# Tuning an antibody Fv against bacterial glutaredoxin

The target, a bacterial glutaredoxin: MNVTLYKSSLCPRCHLARKYLEQLKADQPDLEIEYVDILVSPRRTLSDGVRMIPAIKSGQDILSGIFLDKKTLAAFLDKIRQNSTR

The starting Fv: VH: EVQLQQSGPDLVKPGASVKISCKTSGYSFLFSIIHWVKQSHGKSLEWIGGIDAYDDITSYNQKFKDKATMTVDKSSSTGYMELRSLTSEDSAVYYCTRLTLIISPGDNPFYWGQGTLVTVSS VL: DIQMTQTTSSLSASLGDRVTITCSASQGISKFLNWYQQKPDGTVKLLIYYASNLASGVPSRFSGSGSGTDYSLTISNLEPEDIATYYCQQIGNVPLTFGGGTKLEIK

Predicted complex (target, then binder):
């Protein structure tokens, strides 16, 4: 299962989102995480449909918000697993 | 149009404190990391620190950790920086800058306020 | 702390010239470098972020390049409104440090 986290190195909330996502990865060995910095890859960020950070994307599904806690991230991953079995 | 509006110039006495304001646009304030920068006459720019407007997480340049205190007021979409125990070496123009966490076509990730002159005089 | 050096503090050029301003870091900064323009009235705006990304609203005659420790800002066709001081800033490591600035004057 592949996910992309959109972030900035200057964004403390993004560091928290990364921390939670890595904790969830520890229990999910099939989870692969790609990191995209909006300053590094601004055009990719826009073309991927991301309009705010922190944001996480898998396929066409995007979750973003002012703050992404571990429970919210876990629910998103569960949704993506359920969709991939179809 | 001005994205960041800073408070006007201050003339203050040595040993006093000053609090500079930086007002941003409304709903986007919580998607801001506010940074503060010092420019002394004849010198380059110095980064003082940054504060996350949502959760108040701060990062300070070690040089300024005992001089500056950054805060935010979410209800007024305003960042503040207080400088304490002022000396003549604190006389400078102070800028707020903003990293936006909202990504929009035609928008920029970094914006600057107009600057606030602080003059410390005996 | 990462030291940022702009060895040229003042530069004079003619209208239409190609001007290059350089910025060196004391250690690698992985292209996490911005360029700013400060007008004589003190207003500051972003020109370039992440070494080479042109900011929105900035004329295409501005470009940025570099990697590792060595970076440059180029103005391909100098205009009268380009009278300003130009600063680099590394944004990869706290404290976020600036170069000393390069004042550009038109002959």
């Amino acid at each position: 299962m592949n996910v992309t986290l959109y972030k900035s190195s200057l964004c403390p909330r993004c560091h928290l989102a990364r921390k939670y996502l890595e904790q969830l990865k520890a229990d999910q060995p099939d989870l692969e995480i790609e990191y995209v910095d909006i300053l590094v890859s601004p055009r990719r960020t826009l073309s991927d449909g991301v309009r705010m950070i922190p944001a996480i994307k898998s396929g066409q599904d995007i979750l973003s918000g002012i703050f992404l806690d571990k429970k919210t991230l876990a629910a998103f991953l569960d949704k993506i697993r359920q969709n991939s079995t179809r | 149009e001005v994205q960041l509006q800073q408070s006007g110039p201050d003339l203050v006495k040595p040993g006093a404190s000053v609090k500079i304001s930086c007002k941003t646009s409304g709903y986007s304030f919580l998607f801001s990391i506010i940074h503060w920068v010092k420019q002394s006459h004849g010198k380059s720019l110095e980064w003082i620190g940054g504060i996350d407007a949502y959760d108040d997480i701060t990062s300070y340049n070690q040089k300024f950790k005992d001089k500056a205190t950054m805060t935010v007021d979410k209800s007024s979409s305003t960042g503040y920086m207080e400088l304490r125990s002022l000396t003549s070496e604190d006389s400078a123009v102070y800028y707020c800058t903003r990293l936006t966490l909202i990504i929009s076509p035609g928008d920029n990730p970094f914006y600057w306020g107009q600057g606030t002159l602080v003059t410390v005089s005996s | 702390d990462i030291q940022m050096t702009q060895t040229t503090s003042s530069l004079s050029a003619s209208l239409g010239d190609r001007v290059t301003i350089t910025c060196s870091a004391s250690q690698g900064i992985s292209k996490f470098l911005n360029w700013y323009q400060q007008k004589p009235d003190g207003t500051v705006k972003l020109l370039i972020y992440y070494a080479s990304n042109l900011a929105s609203g900035v004329p295409s005659r501005f470009s940025g390049s570099g990697s590792g420790t060595d970076y440059s800002l180029t103005i391909s066709n100098l205009e009268p409104e380009d009278i300003a001081t130009y600063y680099c800033q590394q944004i990869g490591n706290v404290p976020l440090t600036f170069g000393g600035g390069t004042k550009l004057e038109i002959k």

Antibody residues carry the prefix VH or VL, and unprefixed residues belong to the target. Numbering is sequential along each chain.

The site was largely hydrophobic. CDR-H1 and CDR-H2 covered P12, R13, M52, I66 and F67, while the light chain met L10, L39, V40 and P42. CDR-H3 ran between them, forming backbone hydrogen bonds with R51 and I53.

All structures and outcomes here come from calculation, not measurement. Each design was built on and compared with the baseline, the best design up to that point.

## 1. VH I33L + VH L101M

VH I33 touched P12, and VH L101 lay against C11 and I53. Predicted affinity fell sharply. The leucine added L10 and the methionine added R13, but VH I103 lost T45 and I53, suggesting that the new shapes unsettled CDR-H3.

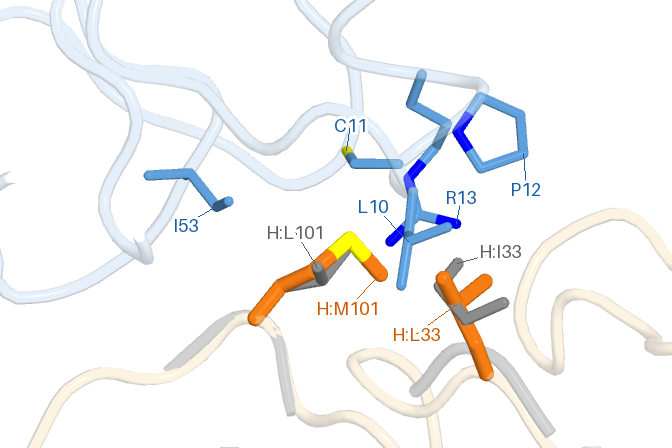
VH I33L + VH L101M near L10, C11, P12, R13 and I53, with old side chains gray, new ones orange and target residues blue. Throughout, dashed lines are the polar contacts of just the one model drawn; the discussion ignores those that don't recur across predictions.

## 2. VH I57L

VH I57 rested on P12. Predicted binding was weaker with leucine, which only grazed the proline. Since the two are isomers, the position of the branch probably mattered.

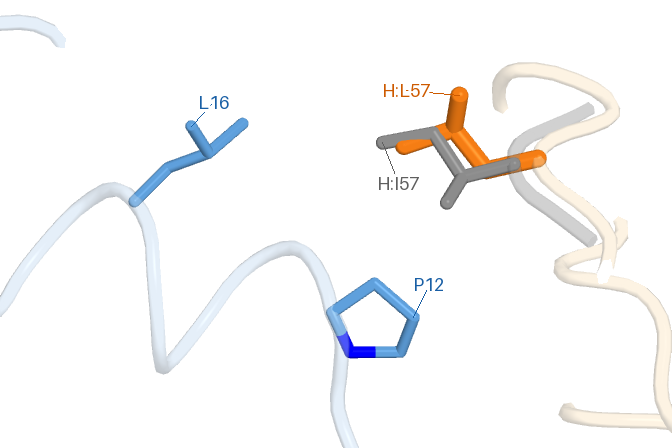
VH I57L with P12 and L16.

## 3. VH L30I + VH Y54I

VH L30 touched I66 and hydrogen-bonded to R13 through its backbone, while VH Y54 covered R13, I66 and F67. The calculation strongly disfavored the pair and gave no reliable structure. Beta-branched side chains may fit this patch poorly.

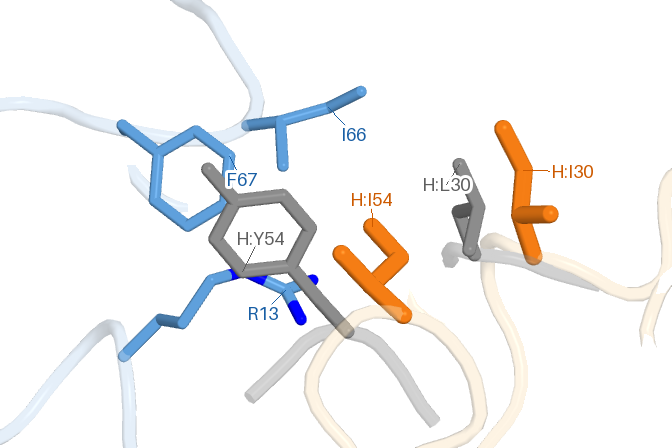
VH L30I + VH Y54I with R13, I66 and F67.

## 4. VH S104A + VL F32L

VH S104 brushed L46, and VL F32 sat against V40. The modelled interface deteriorated badly, leaving the binding geometry uncertain. Losing the ring beside V40 is a plausible cause, though the serine may also have supported its loop.

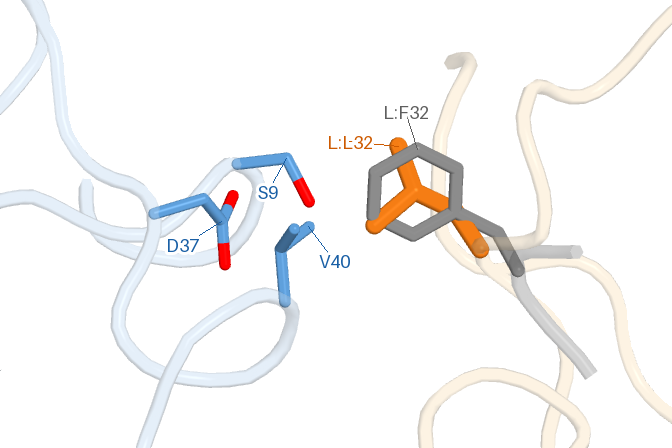
VL F32L with S9, D37 and V40.

## 5. VH F31A + VL I91G

VH F31 contacted M52 and I66, and VL I91 contacted L10. These changes were predicted to weaken binding greatly, and the Fv could not be placed with confidence. Both removed nonpolar bulk, probably uncovering hydrophobic target surface.

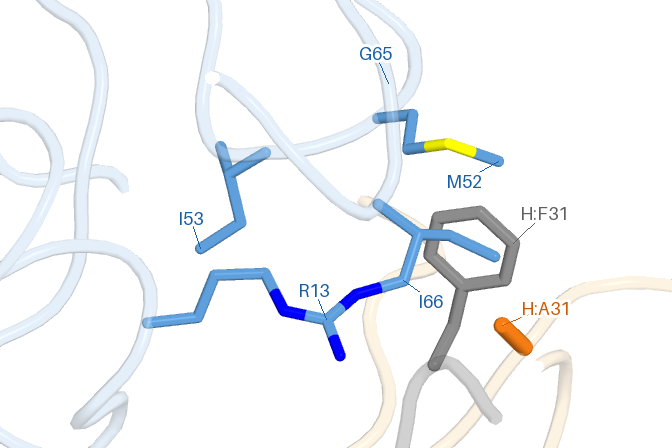
VH F31A with M52, G65 and I66.

## 6. VL Y49W + VL N53D

The framework residue VL Y49 met L39 and P42. VL N53 touched P42 and hydrogen-bonded to the L39 backbone. Predicted affinity fell steeply, with no dependable model of the complex. Tryptophan may have been too large, or aspartate's charge unwelcome beside this nonpolar patch.

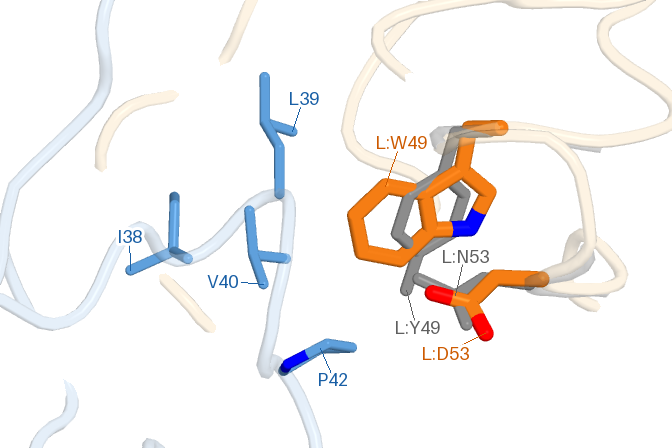
VL Y49W + VL N53D with I38, L39, V40 and P42.

## 7. VH L99Y + VH P109F

In CDR-H3, VH L99 touched L10 and VH P109 touched L39. The modelled interface improved, and both changes entered the baseline. The tyrosine kept L10, reached L39 and hydrogen-bonded to S8, while the phenylalanine spread over I38, L39 and P42. The rings probably filled spare room around L39, though their contributions were not separated.

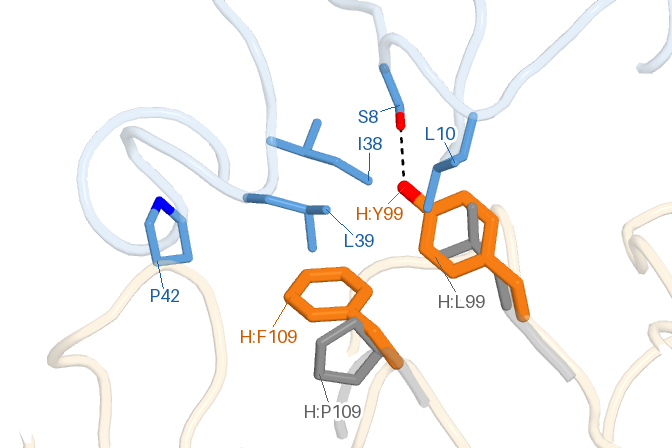
VH L99Y + VH P109F with S8, L10, I38, L39 and P42.

## 8. VL I91L + VL L96S

Both original CDR-L3 residues pressed against L10. Predicted binding was much weaker, and no trustworthy arrangement emerged. A small polar serine and a differently branched neighbor probably spoiled the enclosure of L10.

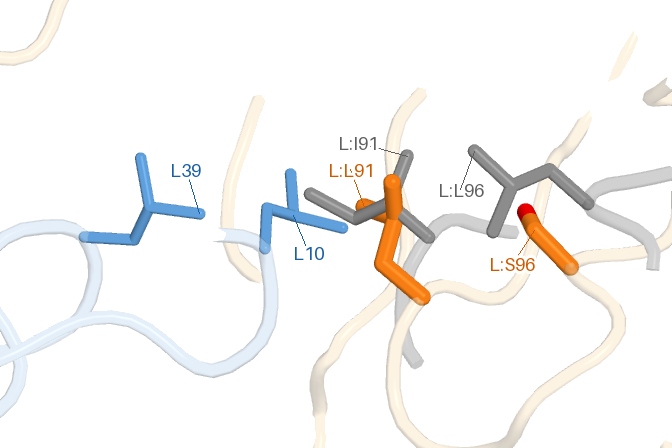
VL I91L + VL L96S with L10 and L39.

## 9. VH L30W + VH L101F

VH L30 engaged R13 and I66, and VH L101 lay on C11 and I53. The design was heavily disfavored by the calculation. Phenylalanine preserved the leucine's contacts, but tryptophan lost the backbone bond to R13 and scarcely reached I66. VH F109 also left P42, so the added bulk may have shifted the Fv.

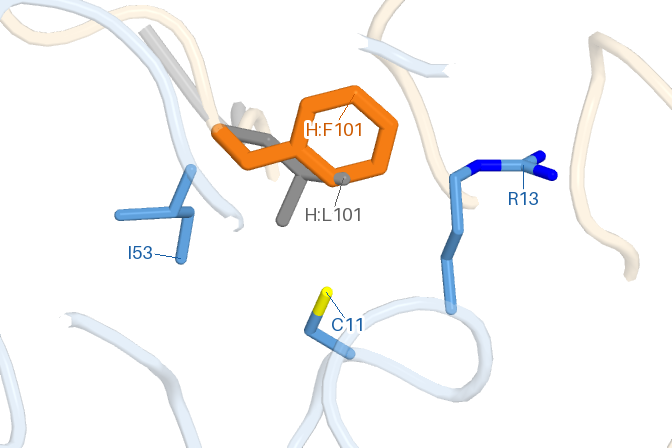
VH L101F with C11, R13 and I53.

## 10. VH P105E

VH P105 leaned on L46. Predicted affinity was essentially unchanged, and the baseline kept proline. Glutamate found no lasting partner, suggesting that this position contributed little.

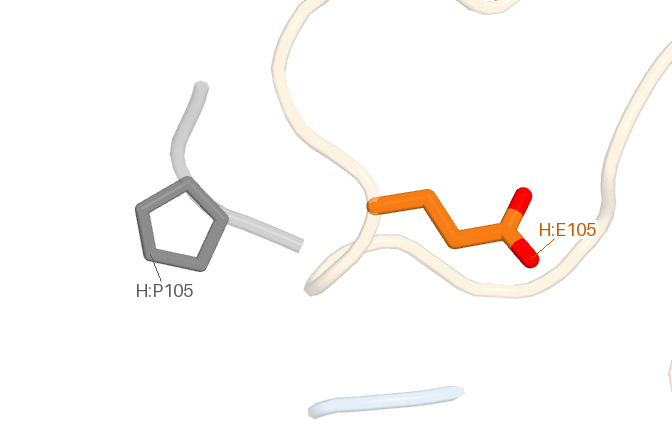
VH P105E, with the old binder overlaid on the new pose and no target residue close enough to draw.

## 11. VH D52E + VL L96Y

VH D52 formed a salt bridge with R13, and VL L96 touched L10. Predicted affinity fell a long way. Yet both interactions survived, and the new side chains hydrogen-bonded to the backbones of R13 and S9, respectively. VH L30, however, lost R13 and I66. The larger residues may have gained their bonds at the expense of CDR-H1's fit.

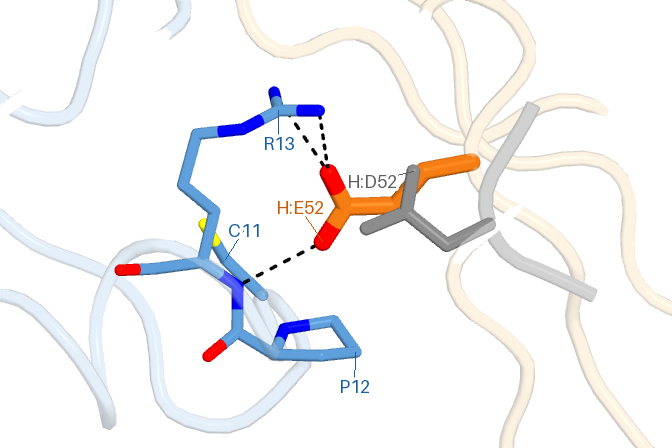
VH D52E with C11, P12 and R13.

## 12. VH Y54V + VH Y99L

VH Y54 covered R13, I66 and F67, while VH Y99 spanned S8, L10 and L39. The modelled interface deteriorated markedly. Valine kept the same partners, but the restored leucine held only L10. Losing L39 and the S8 hydrogen bond probably hurt, as may valine's smaller surface.

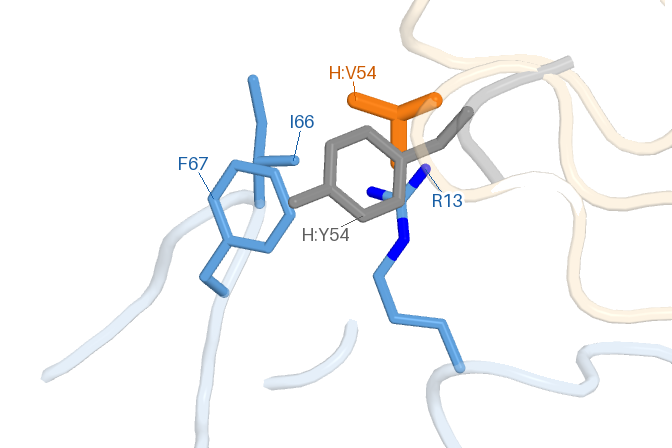
VH Y54V with R13, I66 and F67.

## 13. VH F109P + VL F32Y

VH F109 lay across I38, L39 and P42, and VL F32 met D37 and V40. The pair was predicted to weaken binding substantially. Tyrosine added a hydrogen bond to D37, while proline retained only L39. The lost packing may have outweighed that bond, or the hydroxyl may itself have been costly to bury.

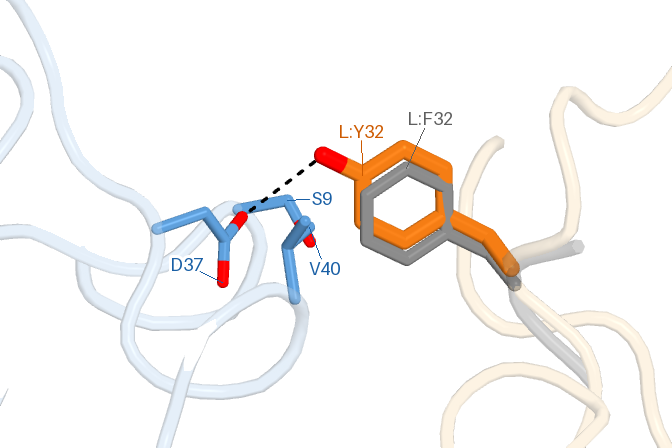
VL F32Y with S9, D37 and V40.

## 14. VH D55Q + VL Y49V

VH D55 skimmed R13, whereas VL Y49 rested on L39 and P42. Predicted binding was far weaker, and the Fv's placement was uncertain. Valine was perhaps too short to replace the tyrosine, although an effect of glutamine cannot be excluded.

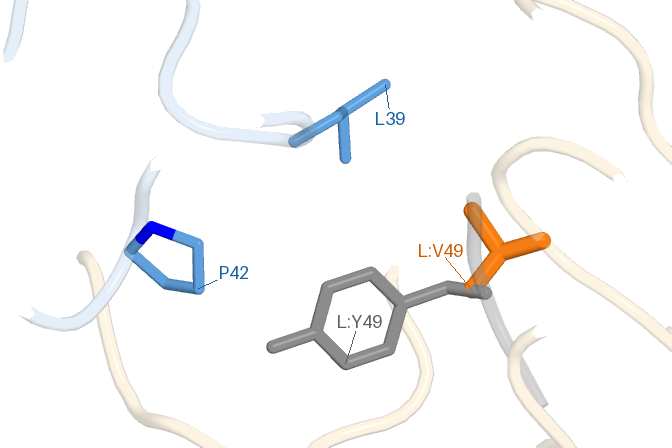
VL Y49V with L39 and P42.

## 15. VH F31M + VL N53S

VH F31 touched M52, G65 and I66, and VL N53 hydrogen-bonded to the L39 backbone. Predicted affinity rose, making this the baseline. Methionine kept M52 and I66, serine made no stable contact, and VH D52 gained packing against R13. A flexible nonpolar chain may suit this patch, but the contacts do not clearly explain the gain or assign it to either change.

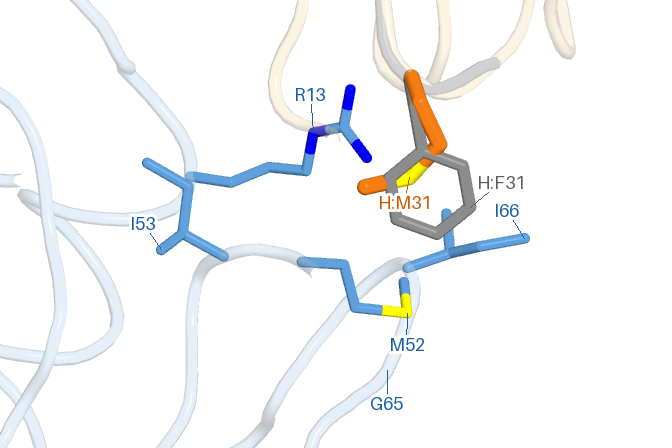
VH F31M with R13, M52, G65 and I66.

## 16. VH S32T + VH F109N

VH S32 lay at the fringe of R13, and VH F109 covered I38, L39 and P42. The calculation strongly disfavored this design and yielded no convincing complex. Polar asparagine was probably a poor match for that hydrophobic surface, though threonine may have contributed.

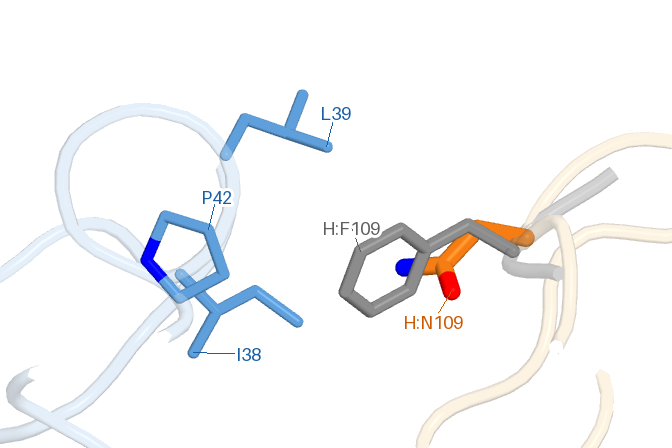
VH F109N with I38, L39 and P42.

## 17. VH L30R + VH L101F

The VH L30 backbone bonded to R13, and VH L101 contacted C11 and I53. Predicted affinity dropped sharply. Phenylalanine again kept its partners, but the R13 bond vanished and CDR-H2 lost contacts with P12 and F67. Repulsion between the arginines, crowding by the ring, or both could be responsible.

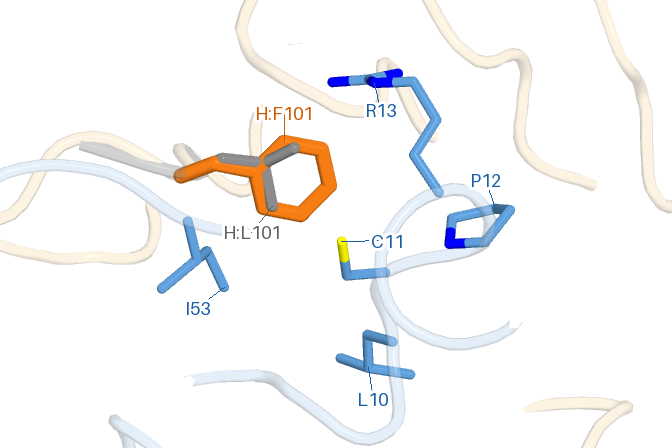
VH L101F with C11, P12, R13 and I53.

## 18. VH D55S

VH D55 made only glancing contact with R13 and L16. The change was predicted to strengthen binding and was kept. Serine had no persistent target partner, but VH D52 traded packing on R13 for a hydrogen bond to its backbone, and VH L101 reached R13. The benefit was probably indirect, with a small neutral residue letting its neighbors settle around the arginine.

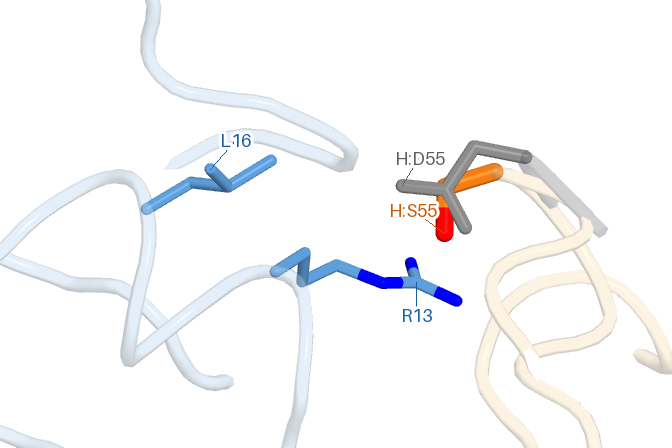
VH D55S with R13 and L16.

## The final design and what the target wants

The best design combined VH F31M + VH D55S + VH L99Y + VH P109F + VL N53S. Its interface was modelled with confidence, and predicted binding was far stronger than at the start.

Its sequence: VH: EVQLQQSGPDLVKPGASVKISCKTSGYSFLMSIIHWVKQSHGKSLEWIGGIDAYSDITSYNQKFKDKATMTVDKSSSTGYMELRSLTSEDSAVYYCTRYTLIISPGDNFFYWGQGTLVTVSS VL: DIQMTQTTSSLSASLGDRVTITCSASQGISKFLNWYQQKPDGTVKLLIYYASSLASGVPSRFSGSGSGTDYSLTISNLEPEDIATYYCQQIGNVPLTFGGGTKLEIK

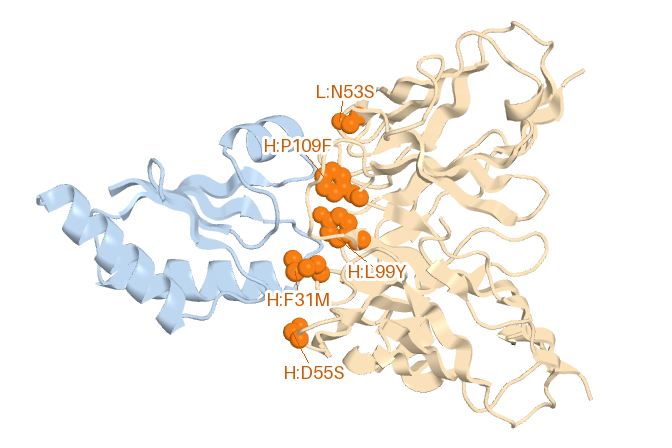
The final complex, with the target pale blue, the Fv pale orange and side chains that differ from the start as orange spheres.

The predictions favored close hydrophobic coverage of L10 and the stretch from I38 to P42. That meant aromatics at VH Y99, VH F109, VL F32 and VL Y49, and aliphatic chains at VL I91 and VL L96. VH L101 and VH I103 supplied nonpolar packing and backbone bonds to I53 and R51, although the latter antibody position was never varied.

Around P12, R13 and I66, the favored set was a short acid at VH 52, isoleucines at VH 33 and VH 57, leucine at VH 30, methionine at VH 31, tyrosine at VH 54 and a small neutral residue at VH 55. Most changes came in pairs, so the evidence for individual preferences is clearest at VH 55 and VH 57.

The calculations argued against stripping hydrophobic cover from L10 or L39, and against enlarging VH 30 and VH 101 together. Extra hydrogen bonds did not rescue designs that lost packing elsewhere.